Biochemist: The target is a putative minor capsid protein from Macrococcus canis: MTQLPLSFLIHEMEYHEFYGSDSWDTDLYRDPVTVKNIRFDETTVYSKDLTERKIVANGVVFVDGFHSTPILDYKEESKVYINGKKYIIVKVIPCYQPQSNTIHHYELEVV

The starting nanobody, numbered sequentially, is: EVQLVESGGGVVQPGGSLRLSCVASRITYRLYFMAWYRQTPGNQRDWLATIFIGDITDYADSVKGRFTVSRDNAKNTVYLQMNSLRPEDTALYYCRDNRYDYWGQGTLVTVSS

Backbone model:
Amino acid sequence: MTQLPLSFLIHEMEYHEFYGSDSWDTDLYRDPVTVKNIRFDETTVYSKDLTERKIVANGVVFVDGFHSTPILDYKEESKVYINGKKYIIVKVIPCYQPQSNTIHHYELEVV
Amino acid sequence: EVQLVESGGGVVQPGGSLRLSCVASRITYRLYFMAWYRQTPGNQRDWLATIFIGDITDYADSVKGRFTVSRDNAKNTVYLQMNSLRPEDTALYYCRDNRYDYWGQGTLVTVSS
Repeated sequence: MTQLPLSFLIHEMEYHEFYGSDSWDTDLYRDPVTVKNIRFDETTVYSKDLTERKIVANGVVFVDGFHSTPILDYKEESKVYINGKKYIIVKVIPCYQPQSNTIHHYELEVV
Repeated sequence: EVQLVESGGGVVQPGGSLRLSCVASRITYRLYFMAWYRQTPGNQRDWLATIFIGDITDYADSVKGRFTVSRDNAKNTVYLQMNSLRPEDTALYYCRDNRYDYWGQGTLVTVSS
């Protein structure tokens, strides 16, 4: 399966990994990492619950398993900056190669 | 509960063509990472084609040049155009949302005289 092309991966983000909260319930983040060659698609993501449609995200970041650098294990509750705007990762969706456990790309749902 | 419903299967002669459709049940559903598979009795499902966001596509070697995957987001539908069909293309064809491991029920394609 071919990777996402560089011509699609035109954005970058500053990723701050969440690693806990202090005694004052302040969220703690590791030093920022710039992740290059990603795609940010600002779109509304709705829940799968058919009884009540809820907005669960305001955008999706596509991180290619080959072209995006560095390669990271993304964590929920981490913050990212894209074009100077702050987002919080609410869901990490690993997308695999066919019939394999090798990552093709990640989809990061952000709010 | 999002359902994927395949259609367009049938009986066709060798060399013929069919277009399969995969409709998602909710109009707000996003078709970011959709794939087609097929299965013959007693075998694993074989990957055929994938369409990603931005209409980026990929194909298994066995179907390159004969099959084309496409998407119509306004209709919440993914298509598989199958040309130059052969008897070995006889199978149950599935669409899959690879993000959530959702599968349709399949549509049967039979290629025979």

Structural biologist: Every structure and outcome here comes from prediction, not from measurement.

Biochemist: The first mutant changes the binder's phenylalanine 52 to tyrosine and isoleucine 53 to phenylalanine, both in CDR2. What happens?

Structural biologist: Phe52 rests against the target's Met1, Leu4, His104 and His105, and Ile53 against its Phe8, Asp41 and Phe62. The mutant comes out behind the starting design in the prediction. It has no reliable placement, so neither substitution can be singled out.

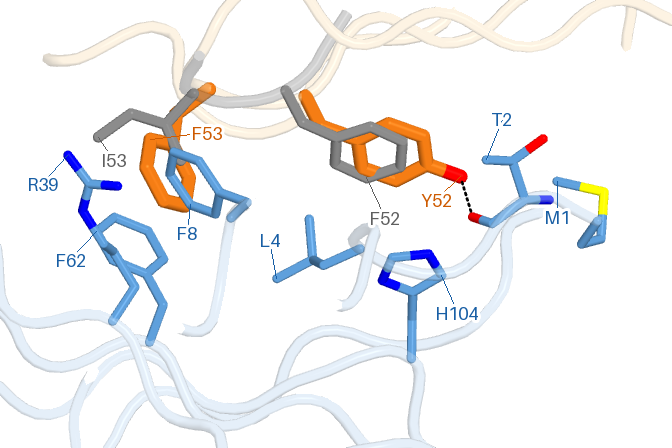
Positions 52 and 53 near target Leu4, Phe8 and His104, with old side chains gray, new ones orange and target residues blue. In every panel, a dashed line is a polar contact in that particular model; the text follows the consensus of the predictions, so the two can differ.

Biochemist: What about threonine 28 to serine with glycine 54 to asparagine?

Structural biologist: Thr28 in CDR1 meets the target's Tyr46 and Arg53, while Gly54 in CDR2 grazes its Phe8. This pair falls behind, and its position is too uncertain to show why.

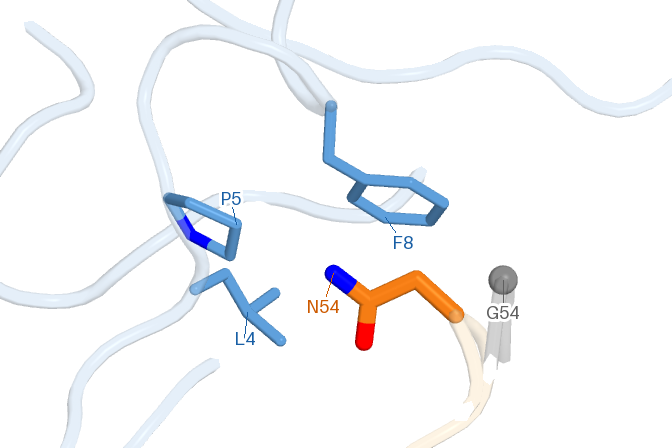
Glycine 54 to asparagine, with target Leu4, Pro5 and Phe8.

Biochemist: And phenylalanine 52 to leucine?

Structural biologist: That replaces the ring lying between the target's N-terminus and its His104 and His105. It comes out ahead and becomes the running best. Leu52 keeps target Met1, Leu4 and His104, while framework Tyr37 gains a hydrogen bond to the target's Pro98 backbone and Trp47 reaches its Gln99. Leucine may let the framework settle closer in this setting.

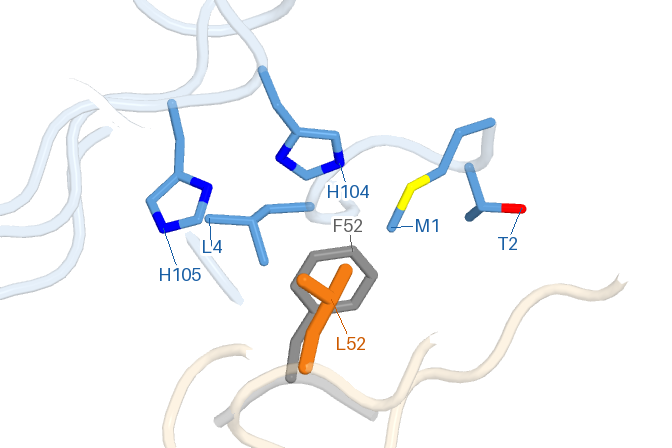
Phenylalanine 52 to leucine, with target Met1, Leu4, His104 and His105.

Biochemist: How do aspartate 58 to glutamate and asparagine 98 to glutamine fare?

Structural biologist: Asp58 in CDR2 touches target Met1 and hydrogen-bonds to both backbone and side chain of target Thr2. Asn98 in CDR3 brushes target Pro98. The prediction puts the mutant behind. Gln98 meets Pro98 more fully, but Glu58 loses the hydrogen bonds, perhaps because its extra carbon displaces the carboxylate.

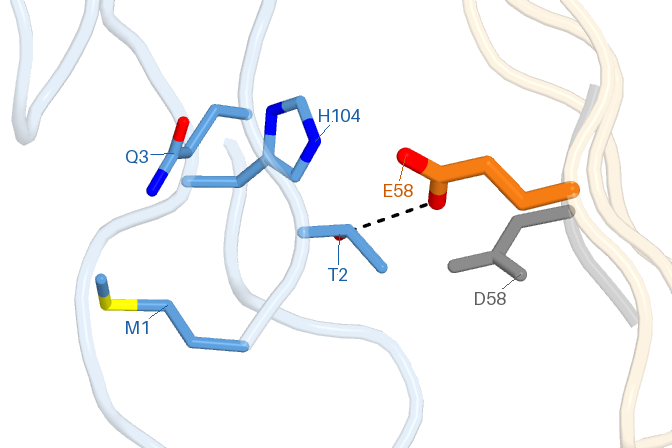
Aspartate 58 to glutamate, with target Met1, Thr2 and Gln3.

Biochemist: Suppose leucine 52 to tyrosine accompanies aspartate 58 to glutamate.

Structural biologist: Leu52 contacts the target's Met1, Leu4 and His104, and Asp58 holds its Thr2. This comes out far behind the running best, with no dependable arrangement from which to separate the effects.

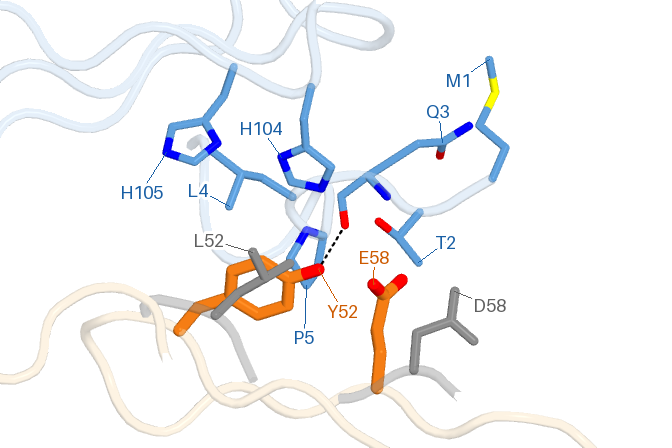
Leucine 52 to tyrosine and aspartate 58 to glutamate, with target Met1, Thr2 and His104.

Biochemist: What of glycine 54 to alanine with tyrosine 100 to phenylalanine?

Structural biologist: Gly54 has no stable contact, and Tyr100 in CDR3 lies against target Lys48 and Ile93. The mutant comes out ahead, and both substitutions carry forward. Ala54 now touches target Phe8, while Phe100 keeps only Ile93. A methyl group against an aromatic ring is a plausible gain, though its effect is not isolated.

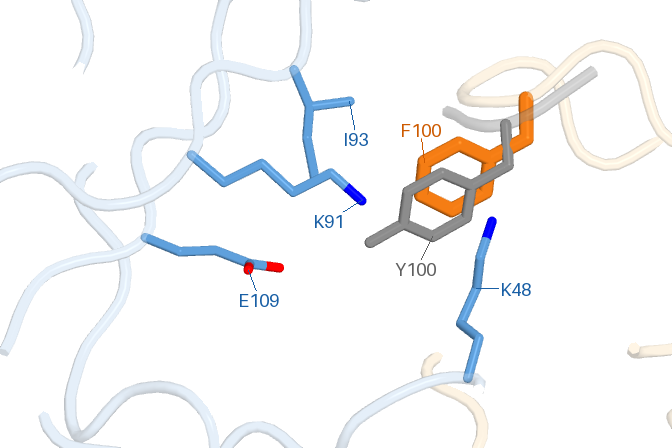
Tyrosine 100 to phenylalanine, with target Lys48, Ile93 and Glu109.

Biochemist: And threonine 50 to glutamate?

Structural biologist: Thr50 in CDR2 sits against target Met1. The mutant lands far behind in the prediction and cannot be placed with confidence. A longer, charged side chain is probably hard to accommodate beside that methionine.

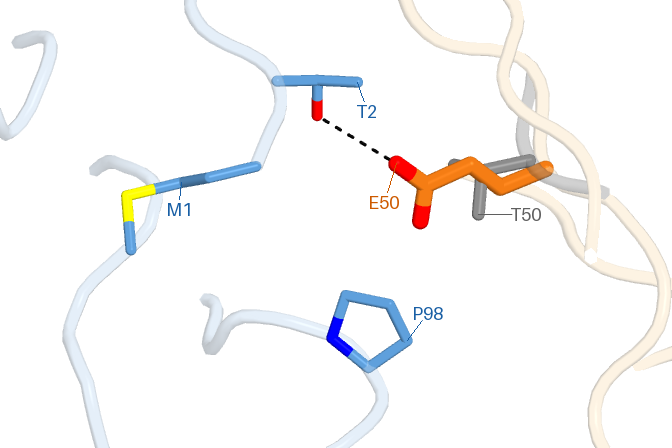
Threonine 50 to glutamate, with target Met1, Thr2 and Pro98.

Biochemist: What do aspartate 58 to glutamate and asparagine 98 to glutamine do on this running best?

Structural biologist: Asp58 still bonds to target Thr2, and Asn98 skims target Pro98. Again the pair comes out behind. Gln98 rests on Pro98, but Glu58 retains only target Met1, suggesting that aspartate's length suits Thr2 better.

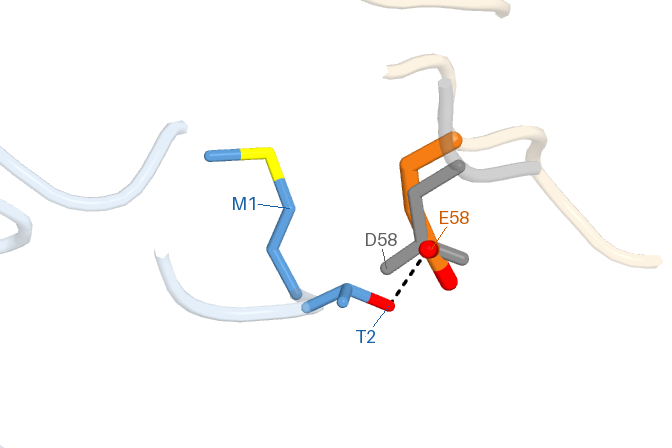
Aspartate 58 to glutamate, with target Met1 and Thr2.

Biochemist: Take arginine 26 to tryptophan, threonine 50 to valine and aspartate 58 to leucine.

Structural biologist: Arg26 in CDR1 hydrogen-bonds to the target's Lys48 backbone, Thr50 touches its Met1, and Asp58 bonds to its Thr2. The mutant falls far behind, without a trustworthy pose. Losing polar contacts in separate places may be responsible.

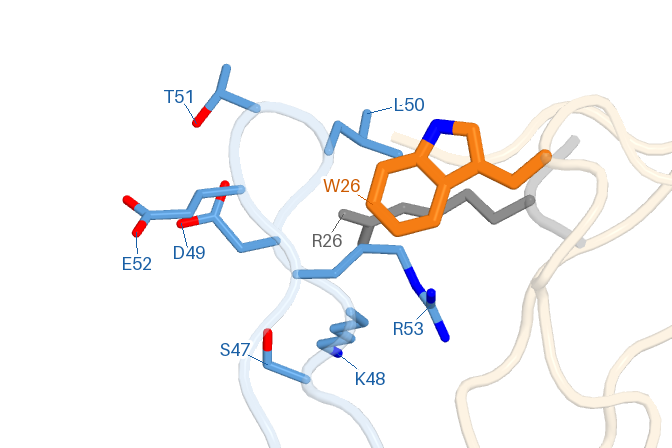
Arginine 26 to tryptophan, with target Lys48, Asp49 and Leu50.

Biochemist: How about arginine 26 to lysine, phenylalanine 33 to lysine and threonine 57 to alanine?

Structural biologist: Arg26 engages target Lys48, Phe33 in CDR1 covers target Cys95, His104 and His105, and Thr57 in CDR2 grazes target Thr2. This also comes out far behind. No convincing complex emerges, so blaming the lost ring is only a guess.

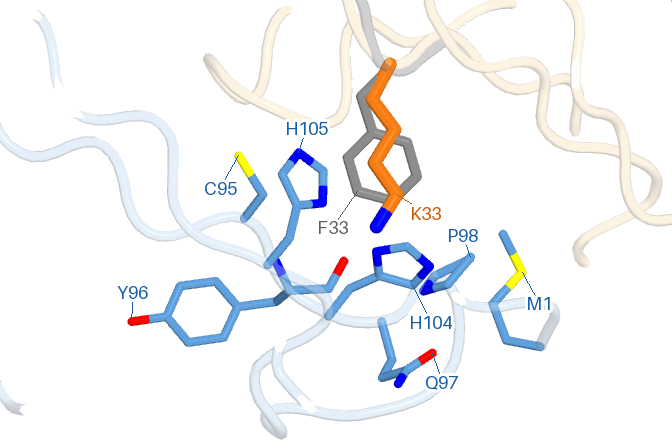
Phenylalanine 33 to lysine, laid onto the earlier design's pose, with target Cys95, His104 and His105.

Biochemist: And arginine 26 to asparagine with tyrosine 32 to valine?

Structural biologist: Arg26 bonds to target Lys48, and Tyr32 in CDR1 lies against target Phe62 and Glu107. The prediction places the pair far behind. Asn26 touches target Leu50 instead, while Val32 loses Phe62 and hardly reaches Glu107. Valine seems too short, although either substitution could contribute.

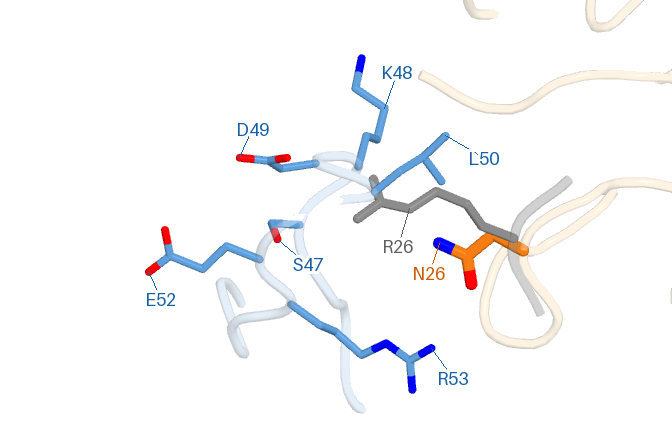
Arginine 26 to asparagine, with target Lys48, Asp49 and Leu50.

Biochemist: What follows from phenylalanine 33 to tyrosine and phenylalanine 100 to tyrosine?

Structural biologist: Phe33 contacts the target's Cys95, His104 and His105, and Phe100 its Ile93. The mutant comes out ahead and is the new running best. Tyr33 trades His104 for target Met1 and hydrogen-bonds to the target's Tyr96 backbone. The restored Tyr100 regains target Lys48, whose backbone also pairs with that of binder Val2. The hydroxyls seem to add contacts while preserving aromatic packing, but their shares are unresolved.

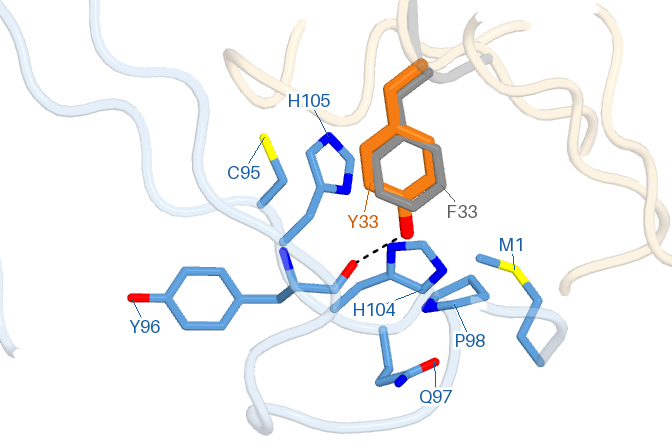
Phenylalanine 33 to tyrosine, with target Cys95, Tyr96 and His105.

Biochemist: Consider isoleucine 53 to leucine with aspartate 58 to alanine.

Structural biologist: Ile53 nestles against target Phe8 and Phe62, and Asp58 bonds to target Thr2. This ends up far behind. Leu53 keeps both rings and adds target Leu4, but Ala58 loses Thr2, and hydrogen bonds to the target's Lys48 and Asp49 backbones disappear. The missing polar contacts are the likelier cause.

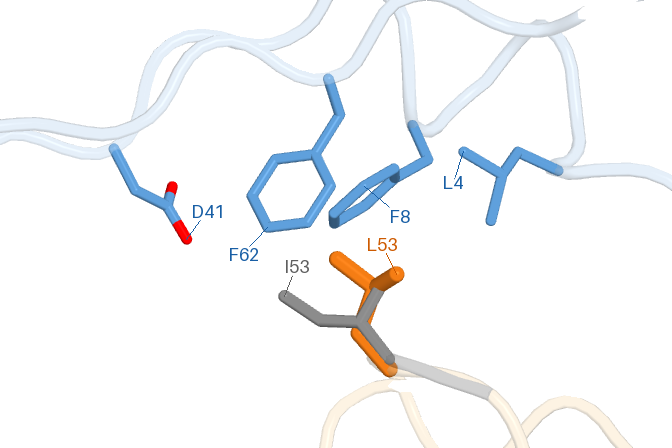
Isoleucine 53 to leucine, with target Leu4, Phe8 and Phe62.

Biochemist: What about threonine 57 to serine, tyrosine 100 to arginine and tyrosine 102 to methionine?

Structural biologist: Thr57 brushes target Thr2. Both CDR3 tyrosines lean on target Lys48, with Tyr102 hydrogen-bonding to it and Tyr100 also touching target Ile93. The mutant comes out far behind in the prediction. None of the new residues holds a stable contact. Probably the rings support the lysine's aliphatic stem, whereas arginine brings a like charge.

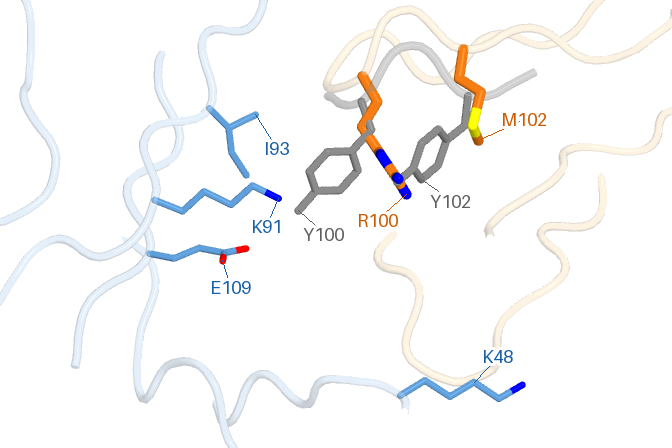
Tyrosine 100 to arginine and tyrosine 102 to methionine, with target Lys48 and Ile93.

Biochemist: And arginine 26 to phenylalanine alone?

Structural biologist: Arg26 now bonds to the target's Asp49 backbone. The mutant comes out about level, so arginine stays. Phe26 lies against target Leu50 and Arg53, while binder Tyr33, Trp47 and Leu52 lose target Met1. The new packing may offset those losses.

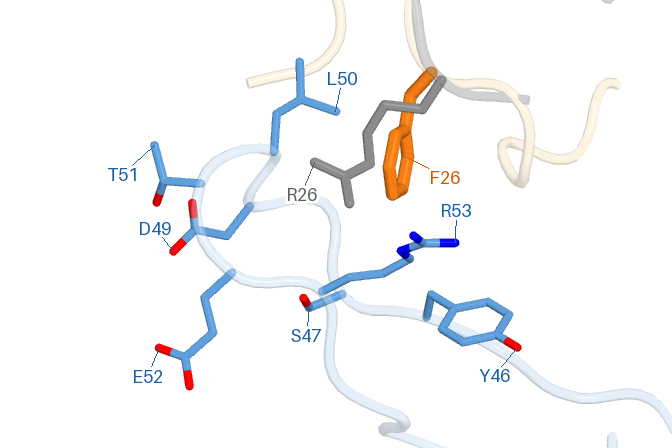
Arginine 26 to phenylalanine, with target Asp49, Leu50 and Arg53.

Biochemist: How do leucine 52 to tyrosine, isoleucine 56 to valine and asparagine 98 to glutamine fare?

Structural biologist: Leu52 touches the target's Met1, Leu4 and His104, Ile56 in CDR2 its Thr2 and Pro5, and Asn98 just reaches its Pro98. The mutant comes out ahead, and all three carry forward. Tyr52 hydrogen-bonds to the target's Tyr96 backbone and lies against its Tyr96, His104 and His105. Val56 meets target Thr2 and Leu4, and Gln98 has no lasting contact. Since earlier mutants with Tyr52 fall behind, its value probably depends on neighbors such as binder Tyr33 or Val56, though no mutant isolates it.

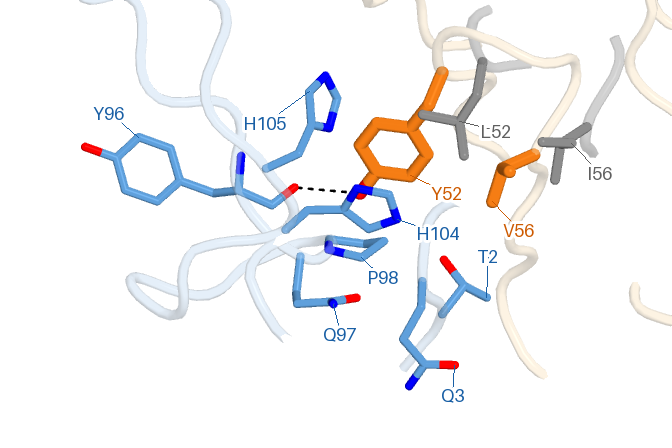
Leucine 52 to tyrosine and isoleucine 56 to valine, with target Thr2, Tyr96 and His104.

Biochemist: What happens with arginine 30 to glutamine and tyrosine 33 to arginine?

Structural biologist: Arg30 in CDR1 hydrogen-bonds to target Thr43, while Tyr33 touches the target's Cys95 and bonds to its Tyr96 backbone. The prediction puts this behind. Arg33 forms a salt bridge with target Glu107, but Gln30 only grazes target Asp41, and neither Arg33 nor Tyr52 bonds to Tyr96. The new charge pairing apparently does not repay the lost hydrogen bonds.

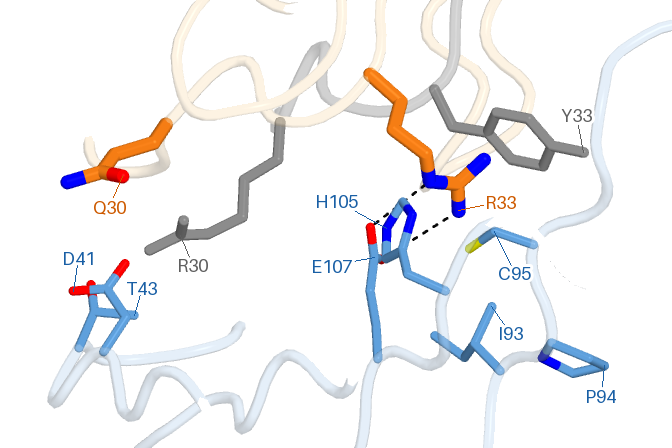
Tyrosine 33 to arginine and arginine 30 to glutamine, with target Thr43, Cys95 and Glu107.

Biochemist: Which design is best overall?

Structural biologist: The one with Tyr33, Tyr52, Ala54, Val56 and Gln98, which has a confidently predicted interface and comes out far ahead of the start: EVQLVESGGGVVQPGGSLRLSCVASRITYRLYYMAWYRQTPGNQRDWLATIYIADVTDYADSVKGRFTVSRDNAKNTVYLQMNSLRPEDTALYYCRDQRYDYWGQGTLVTVSS

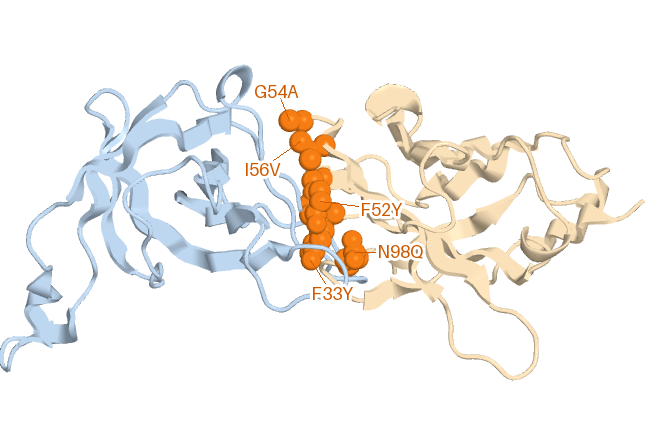
The final complex, with the target pale blue, the binder pale orange and side chains that differ from the start as orange spheres.

Biochemist: So what does this target want from a binder?

Structural biologist: The predictions favor tyrosines together at 33 and 52, bonding to the target's Tyr96 backbone, and modest nonpolar side chains at 53, 54 and 56 along its Leu4, Pro5 and Phe8. They favor aspartate at 58 beside target Thr2, an aromatic ring at 32 against target Phe62, and aromatic rings at 100 and 102 near target Lys48. Position 26 accepts arginine or phenylalanine.

They disfavor glutamate at 50. From combined substitutions, and so less certainly, they also argue against a positive charge at 33, replacing Asp58, shrinking Tyr32 or removing the CDR3 rings.